The binder covered a long stretch of an HU family DNA-binding protein from Shewanellaceae, running from the target's helices across its strands and out to the loop at the tip of its arm. The starting design was a helical minibinder of 91 residues. All structures and binding effects here were computed, and none was measured.

Target sequence: MNKKQLIERMAAKMAISHAQTKPQLEQILATIHQALTEGEKVYVPQFGTFELRYHLAKQGRNPQTGESIEIDGFNQPSFKPAPKLKEQVNS

Starting design: SYSEEEKRQAEAFVEWMELYLHHEFRKARGESKEEVVERVLEEMLADAPPFLRRMVEKIAESVRDMLETSSGEIARFFLYIQLDLMLAIVQ

A model of the two together, with the target as the first chain:
């Protein structure tokens, strides 16, 4: 399921238009992105946590081609599913 | 049910893509952020282990759809989240 299909399902469940639904999903994503750029975690009970994950400086290597790159330390966005969600998708 | 080798390949592939995405965004090239994301998606599609190809194609489709309606920064954030989810599925 891609973003378009998600919007269609959300619109159907909320009984509103696709045009009304799309900005709401985009605002949710943008708000989470903004919180992470400010160094905050976004904890959603029973769903999971959006947070920054730190990568130490290192050499990265393409496992397919062997290409190497030098990486400075950086933070990346990350999602950790809640234990409840992991359990539900495996039952 | 993925084999231990498949799990290791998925881990290595996802780690490479996370590092490569960061590296390409930091690189001074005169490109838009949207153009950088598209180039990274092409690398991802080219380098995906065969057993991941269907999931990687769906990720690329979803991120390209995001690029049509959102900034390159939001698409980058979304790609990091999608990689985390793919790795969680394989584990």
């Amino acid at each position: 399921m891609n973003k378009k299909q998600l919007i269609e399902r959300m619109a159907a469940k909320m009984a509103i238009s696709h045009a009304q639904t799309k900005p709401q999903l985009e605002q949710i994503l943008a708000t989470i992105h903004q919180a992470l750029t400010e160094g905050e975690k976004v904890y959603v009970p029973q769903f999971g946590t959006f947070e920054l994950r730190y990568h130490l400086a290192k050499q990265g290597r393409n496992p397919q081609t062997g290409e190497s790159i030098e990486i400075d330390g950086f933070n990346q966005p990350s999602f950790k599913p809640a234990p409840k969600l992991k359990e539900q998708v495996n039952s | 049910s993925y084999s231990e080798e498949e799990k290791r390949q998925a881990e290595a592939f996802v780690e490479w893509m996370e590092l490569y995405l960061h590296h390409e965004f930091r690189k001074a090239r005169g490109e838009s952020k949207e153009e950088v994301v598209e180039r990274v998606l092409e690398e991802m599609l080219a380098d995906a282990p065969p057993f991941l190809r269907r999931m990687v194609e769906k990720i690329a489709e979803s991120v390209r759809d995001m690029l049509e309606t959102s900034s390159g920064e939001i698409a980058r954030f979304f790609l990091y989240i999608q990689l985390d989810l793919m790795l969680a599925i394989v584990q």

## Trial 1: L19P + Y80H

Binder L19, in helix 1, packed on target H55, K58, I71 and F74, while binder Y80, in helix 4, lay against target Q76 and P77. The variant's predicted affinity decreased relative to the running best, the starting design, which was kept. No reliable pose emerged. Proline may have disrupted helix 1, but the two mutations were not separated.

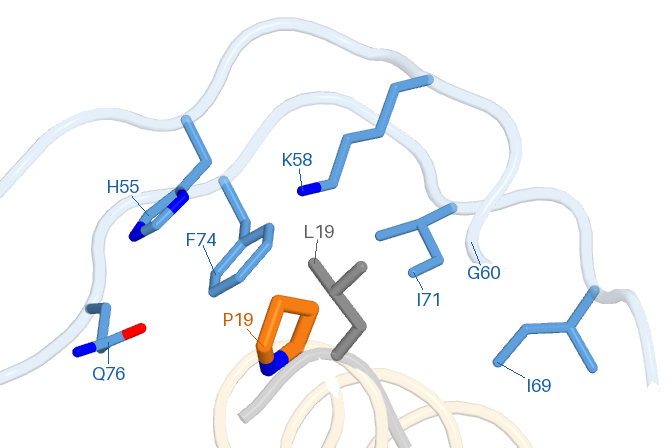
L19P near target H55, K58, I71 and F74, with the old side chain gray, the new one orange and target residues blue. The close-ups each come from a single predicted structure, whose polar contacts are dashed; the description keeps to bonds found in a majority of the models.

## Trial 2: E43L + L85Y

Binder E43, in helix 2, hydrogen-bonded to target N62 but sat near the like charge of target E67. Binder L85, in helix 4, packed on target F79. The predicted outcome was essentially no change in affinity, and the pair was set aside. Neither new residue held a lasting contact, so relief of charge repulsion may have offset the lost interactions.

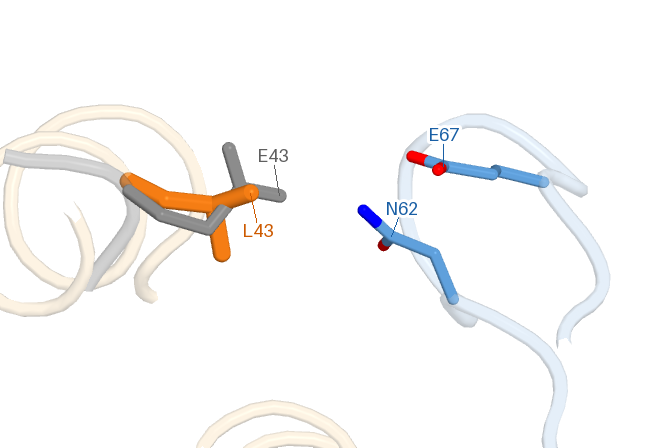
E43L beside target N62 and E67.

## Trial 3: Q82T

Binder Q82, in helix 4, had no consistent target contact. The variant's computed affinity came out ahead, and it became the running best. T82 made no steady contact either. Binder A88 now packed on target P81, and binder D84 traded its hydrogen bond to target S78 for packing, suggesting that helix 4 had settled differently.

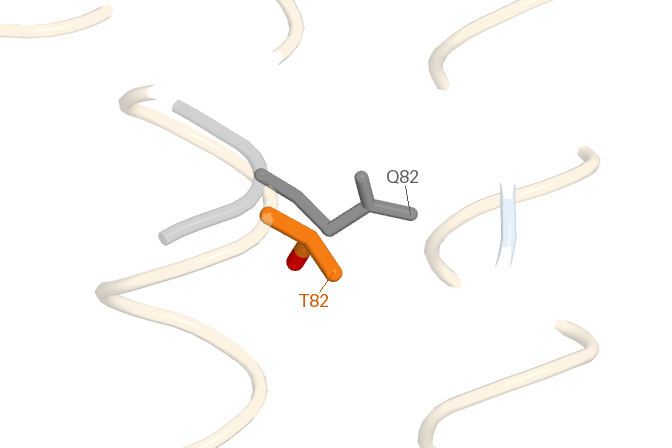
Q82T, with no target residue close enough to draw.

## Trial 4: F77Y + Q91N

Binder F77, in helix 4, nestled among target L29, I32, H33, L36 and P77, while the binder's terminal Q91 grazed target N90. With both mutations in place, modelled binding was far weaker than for the running best, and they were dropped. The pose became uncertain. A hydroxyl in that largely nonpolar pocket was a plausible cause, though F77Y was not tested alone.

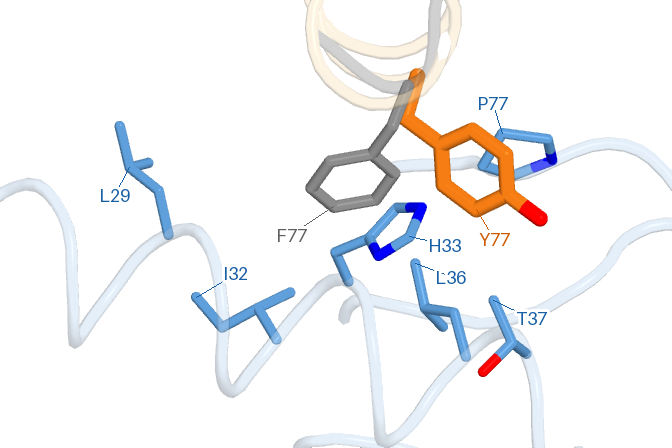
F77Y among target L29, I32, H33, L36, T37 and P77.

## Trial 5: A12H + R26H

In binder helix 1, A12 rested on target P63 and R26 formed a salt bridge with target D72. Predicted binding deteriorated sharply, so the running best stood. The complex could not be modelled with confidence. Histidine could have crowded the proline at one site, failed to replace arginine's charge and reach at the other, or both.

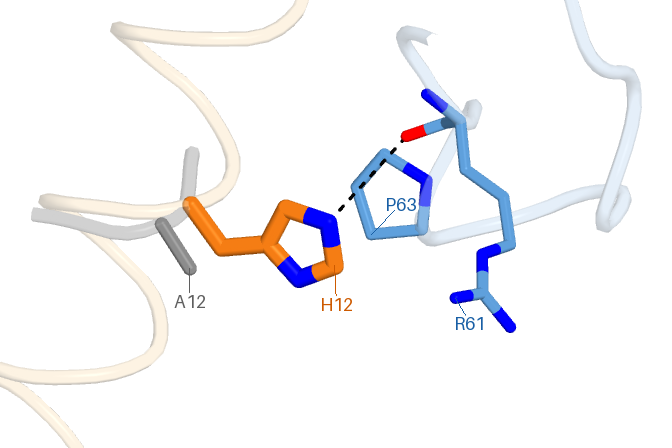
A12H beside target R61 and P63.

## Trial 6: Y20I

Binder Y20, in helix 1, only brushed target I69. The variant's predicted affinity decreased relative to the running best, and tyrosine stayed. I20 did pack on target I69, so the contacts did not explain the loss. A beta-branched residue may have suited the helix less well.

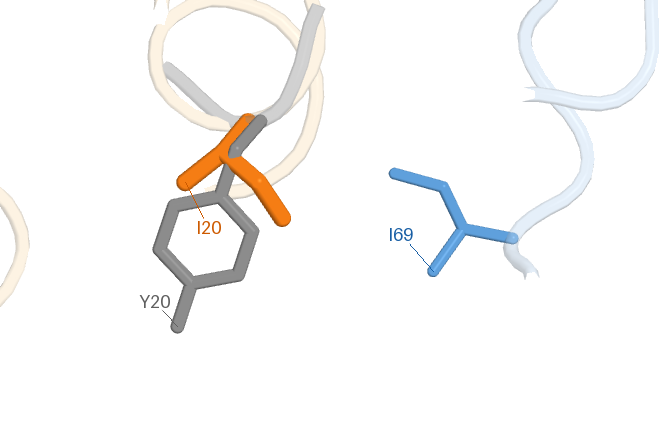
Y20I beside target I69.

## Trial 7: E73H

Binder E73, near the start of helix 4, made slight contact with target H33. The computed outcome was a loss of affinity, and the mutation was discarded. H73 touched target H33 just as lightly. The cause may have lain within the binder, since a negative charge often stabilizes the beginning of a helix.

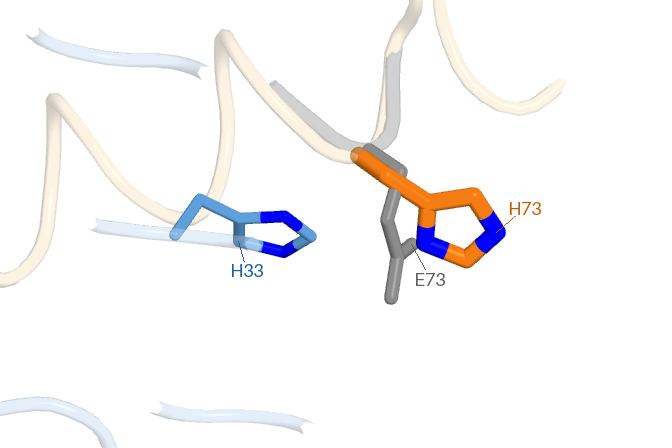
E73H beside target H33.

## Trial 8: T69V + F78L

Binder T69, in helix 3, packed on target K22 and hydrogen-bonded to target E26. Binder F78, in helix 4, lay against target K3 and L29. The pair's predicted affinity came out ahead, and both mutations entered the running best. V69 packed on target K22 and E26, while L78 only skimmed target L29. Valine may have suited the aliphatic stems of those charged side chains, or leucine may have eased crowding; neither could be credited alone.

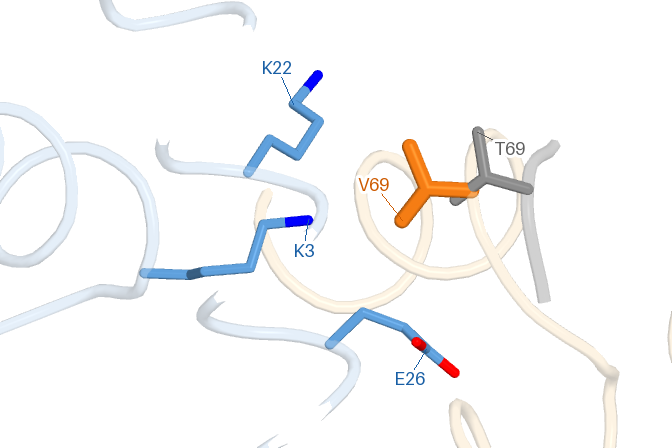
T69V near target K3, K22 and E26.

## Trial 9: D47S

Binder D47, in helix 2, hydrogen-bonded to target N62 and packed on target Q64. With serine in place, modelled binding was much weaker, and aspartate was retained. S47 hardly reached either partner, and was probably too short to hold the tip of the target's arm.

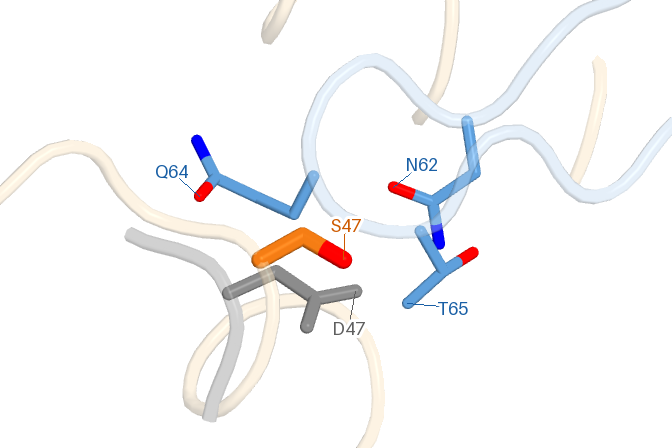
D47S near target N62, Q64 and T65.

## Trial 10: D84E

Binder D84, in helix 4, formed a salt bridge with target R53, packed on target S78 and F79, and hydrogen-bonded to the F79 backbone. Predicted binding deteriorated steeply, leaving the running best unchanged. E84 kept the salt bridge and bonded to target Q76, but lost the backbone hydrogen bond. Side-chain length therefore seemed critical here, since the charge was the same.

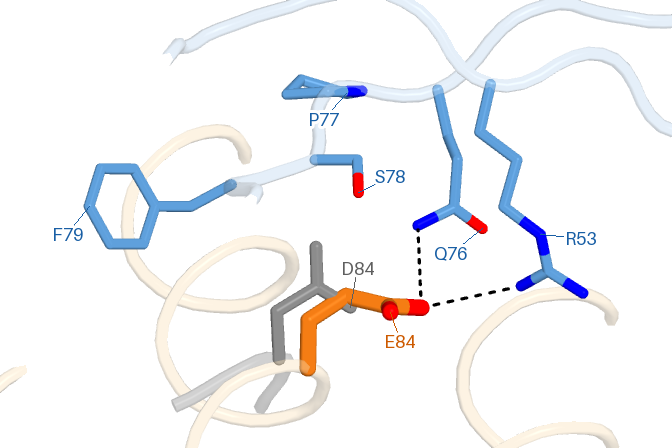
D84E near target R53, Q76, S78 and F79.

## Trial 11: V69I + I89R

Binder V69 packed on target K22 and E26, while binder I89, late in helix 4, grazed target V89 and N90. The variant's computed affinity fell far below the running best, and it was not kept. I69 also reached target K3, and R89 remained peripheral. Binder S70 lost its hydrogen bond to target E26, and binder F77 came away from target L29 and L36. Extra bulk at either site may have unseated helix 4.

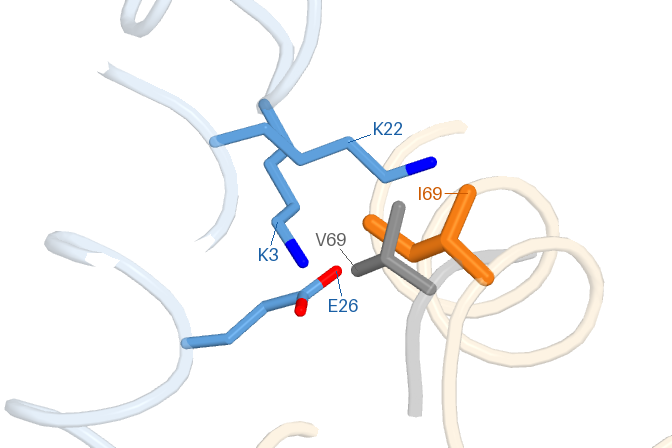
V69I near target K3, K22 and E26.

## Trial 12: E18Y

Binder E18, in helix 1, formed a salt bridge with target R53 and both packed on and hydrogen-bonded to target Q76. The predicted outcome was a large gain of affinity, giving a new running best. Y18 kept only the packing on Q76. Binder E15 switched its salt bridge from target K58 to R53, binder D84 lost its bridge to R53, and binder D65 gained one with target K22. The broad ring may have covered the strand surface better, while E15 supplied R53 with a countercharge.

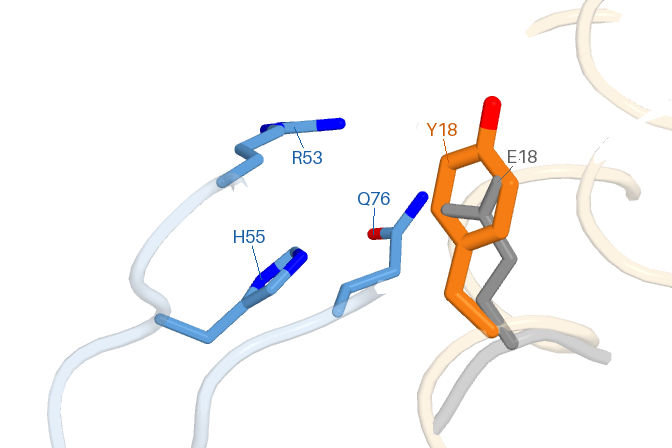
E18Y near target R53, H55 and Q76.

## Trial 13: Y80N

Binder Y80 packed on target Q76 and P77. The variant's modelled affinity came out behind the running best, so tyrosine remained. N80 scarcely touched either residue, and binder A88 left target P81. A small polar side chain probably could not replace the ring's packing surface.

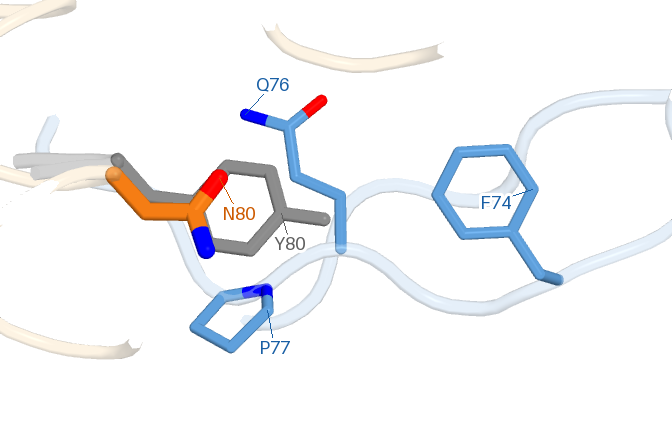
Y80N near target F74, Q76 and P77.

## Trial 14: E73R + I74V

In binder helix 4, E73 lightly touched target H33, and I74 packed on target A30 and H33. With both mutations in place, predicted binding was weaker, and neither was carried forward. R73 packed on and hydrogen-bonded to target H33, while V74 contacted target L29 and A30 but not H33. As in trial 7, losing the glutamate may have been costly, though the smaller valine could also have contributed.

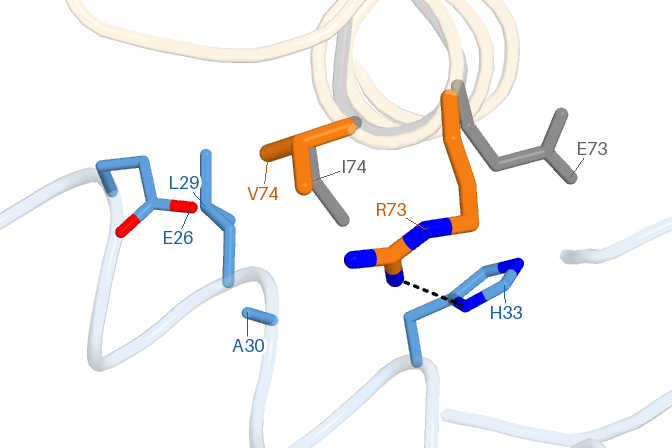
E73R + I74V near target E26, L29, A30 and H33.

## Trial 15: H22S

Binder H22, in helix 1, packed on target F74. Computed binding deteriorated greatly, and histidine was kept. S22 still touched target F74, but binder W16 lost contact with target E67, and binder L19 with target H55. The ring may have been needed to seat helix 1 along the arm.

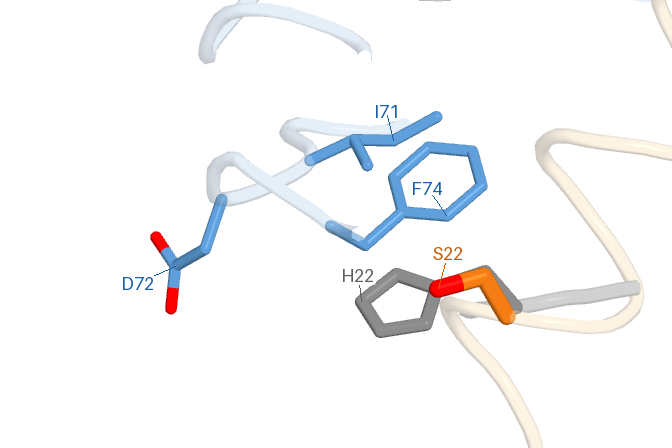
H22S near target I71, D72 and F74.

## Trial 16: D47S

This mutation was tried again, now alongside Y18, with binder D47 still bonded to target N62 and packed on target Q64. Predicted affinity decreased sharply relative to the running best, which was retained. S47 again made only glancing contact, and binder D65 lost its salt bridge to target K22. The repeat supported a need for aspartate's reach and hydrogen bonding.

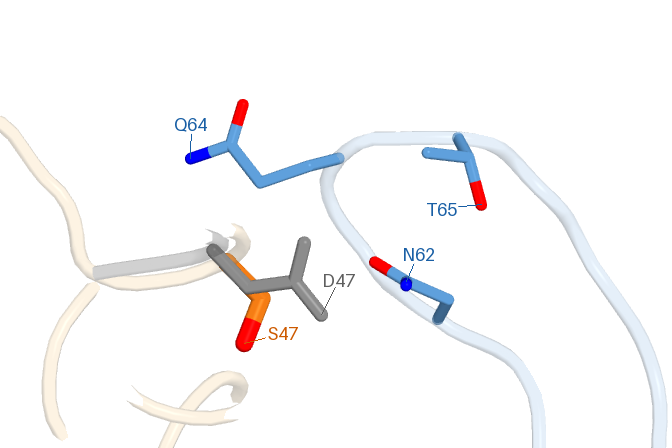
D47S beside target N62, Q64 and T65.

## The resulting design

The overall best came from trial 12 and carried E18Y + T69V + F78L + Q82T. It was predicted to bind far better than the starting design, with a confidently modelled interface.

Final design: SYSEEEKRQAEAFVEWMYLYLHHEFRKARGESKEEVVERVLEEMLADAPPFLRRMVEKIAESVRDMLEVSSGEIARFLLYITLDLMLAIVQ

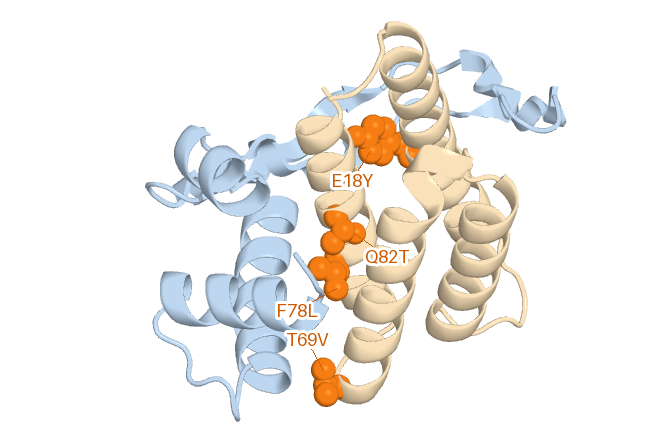
The final complex, with the target pale blue, the binder pale orange and side chains that differ from the start as orange spheres.

Along the target's strands and arm, the predictions favored rings at binder positions 18, 22 and 80: tyrosine against target Q76, histidine against F74, and tyrosine against Q76 and P77. They also favored aspartate at binder 47, for target N62, and at binder 84, for the backbone of target F79. Binder W16, never varied, covered the arm's tip.

On the target's helical face, the preferred design placed binder F77 in the nonpolar pocket, I74 against target A30 and H33, V69 against E26 and L78 against L29. Support for these, and for binder A12, L19 and R26, came only from paired mutations. Positions with little or no target contact mattered too, with Y20, E73 and T82 preferred on the binder.

The predictions argued against shrinking the interface rings, shortening D47 or lengthening D84, and, less certainly, against proline in helix 1 or a hydroxyl on F77. An added contact was not in itself enough to improve predicted binding.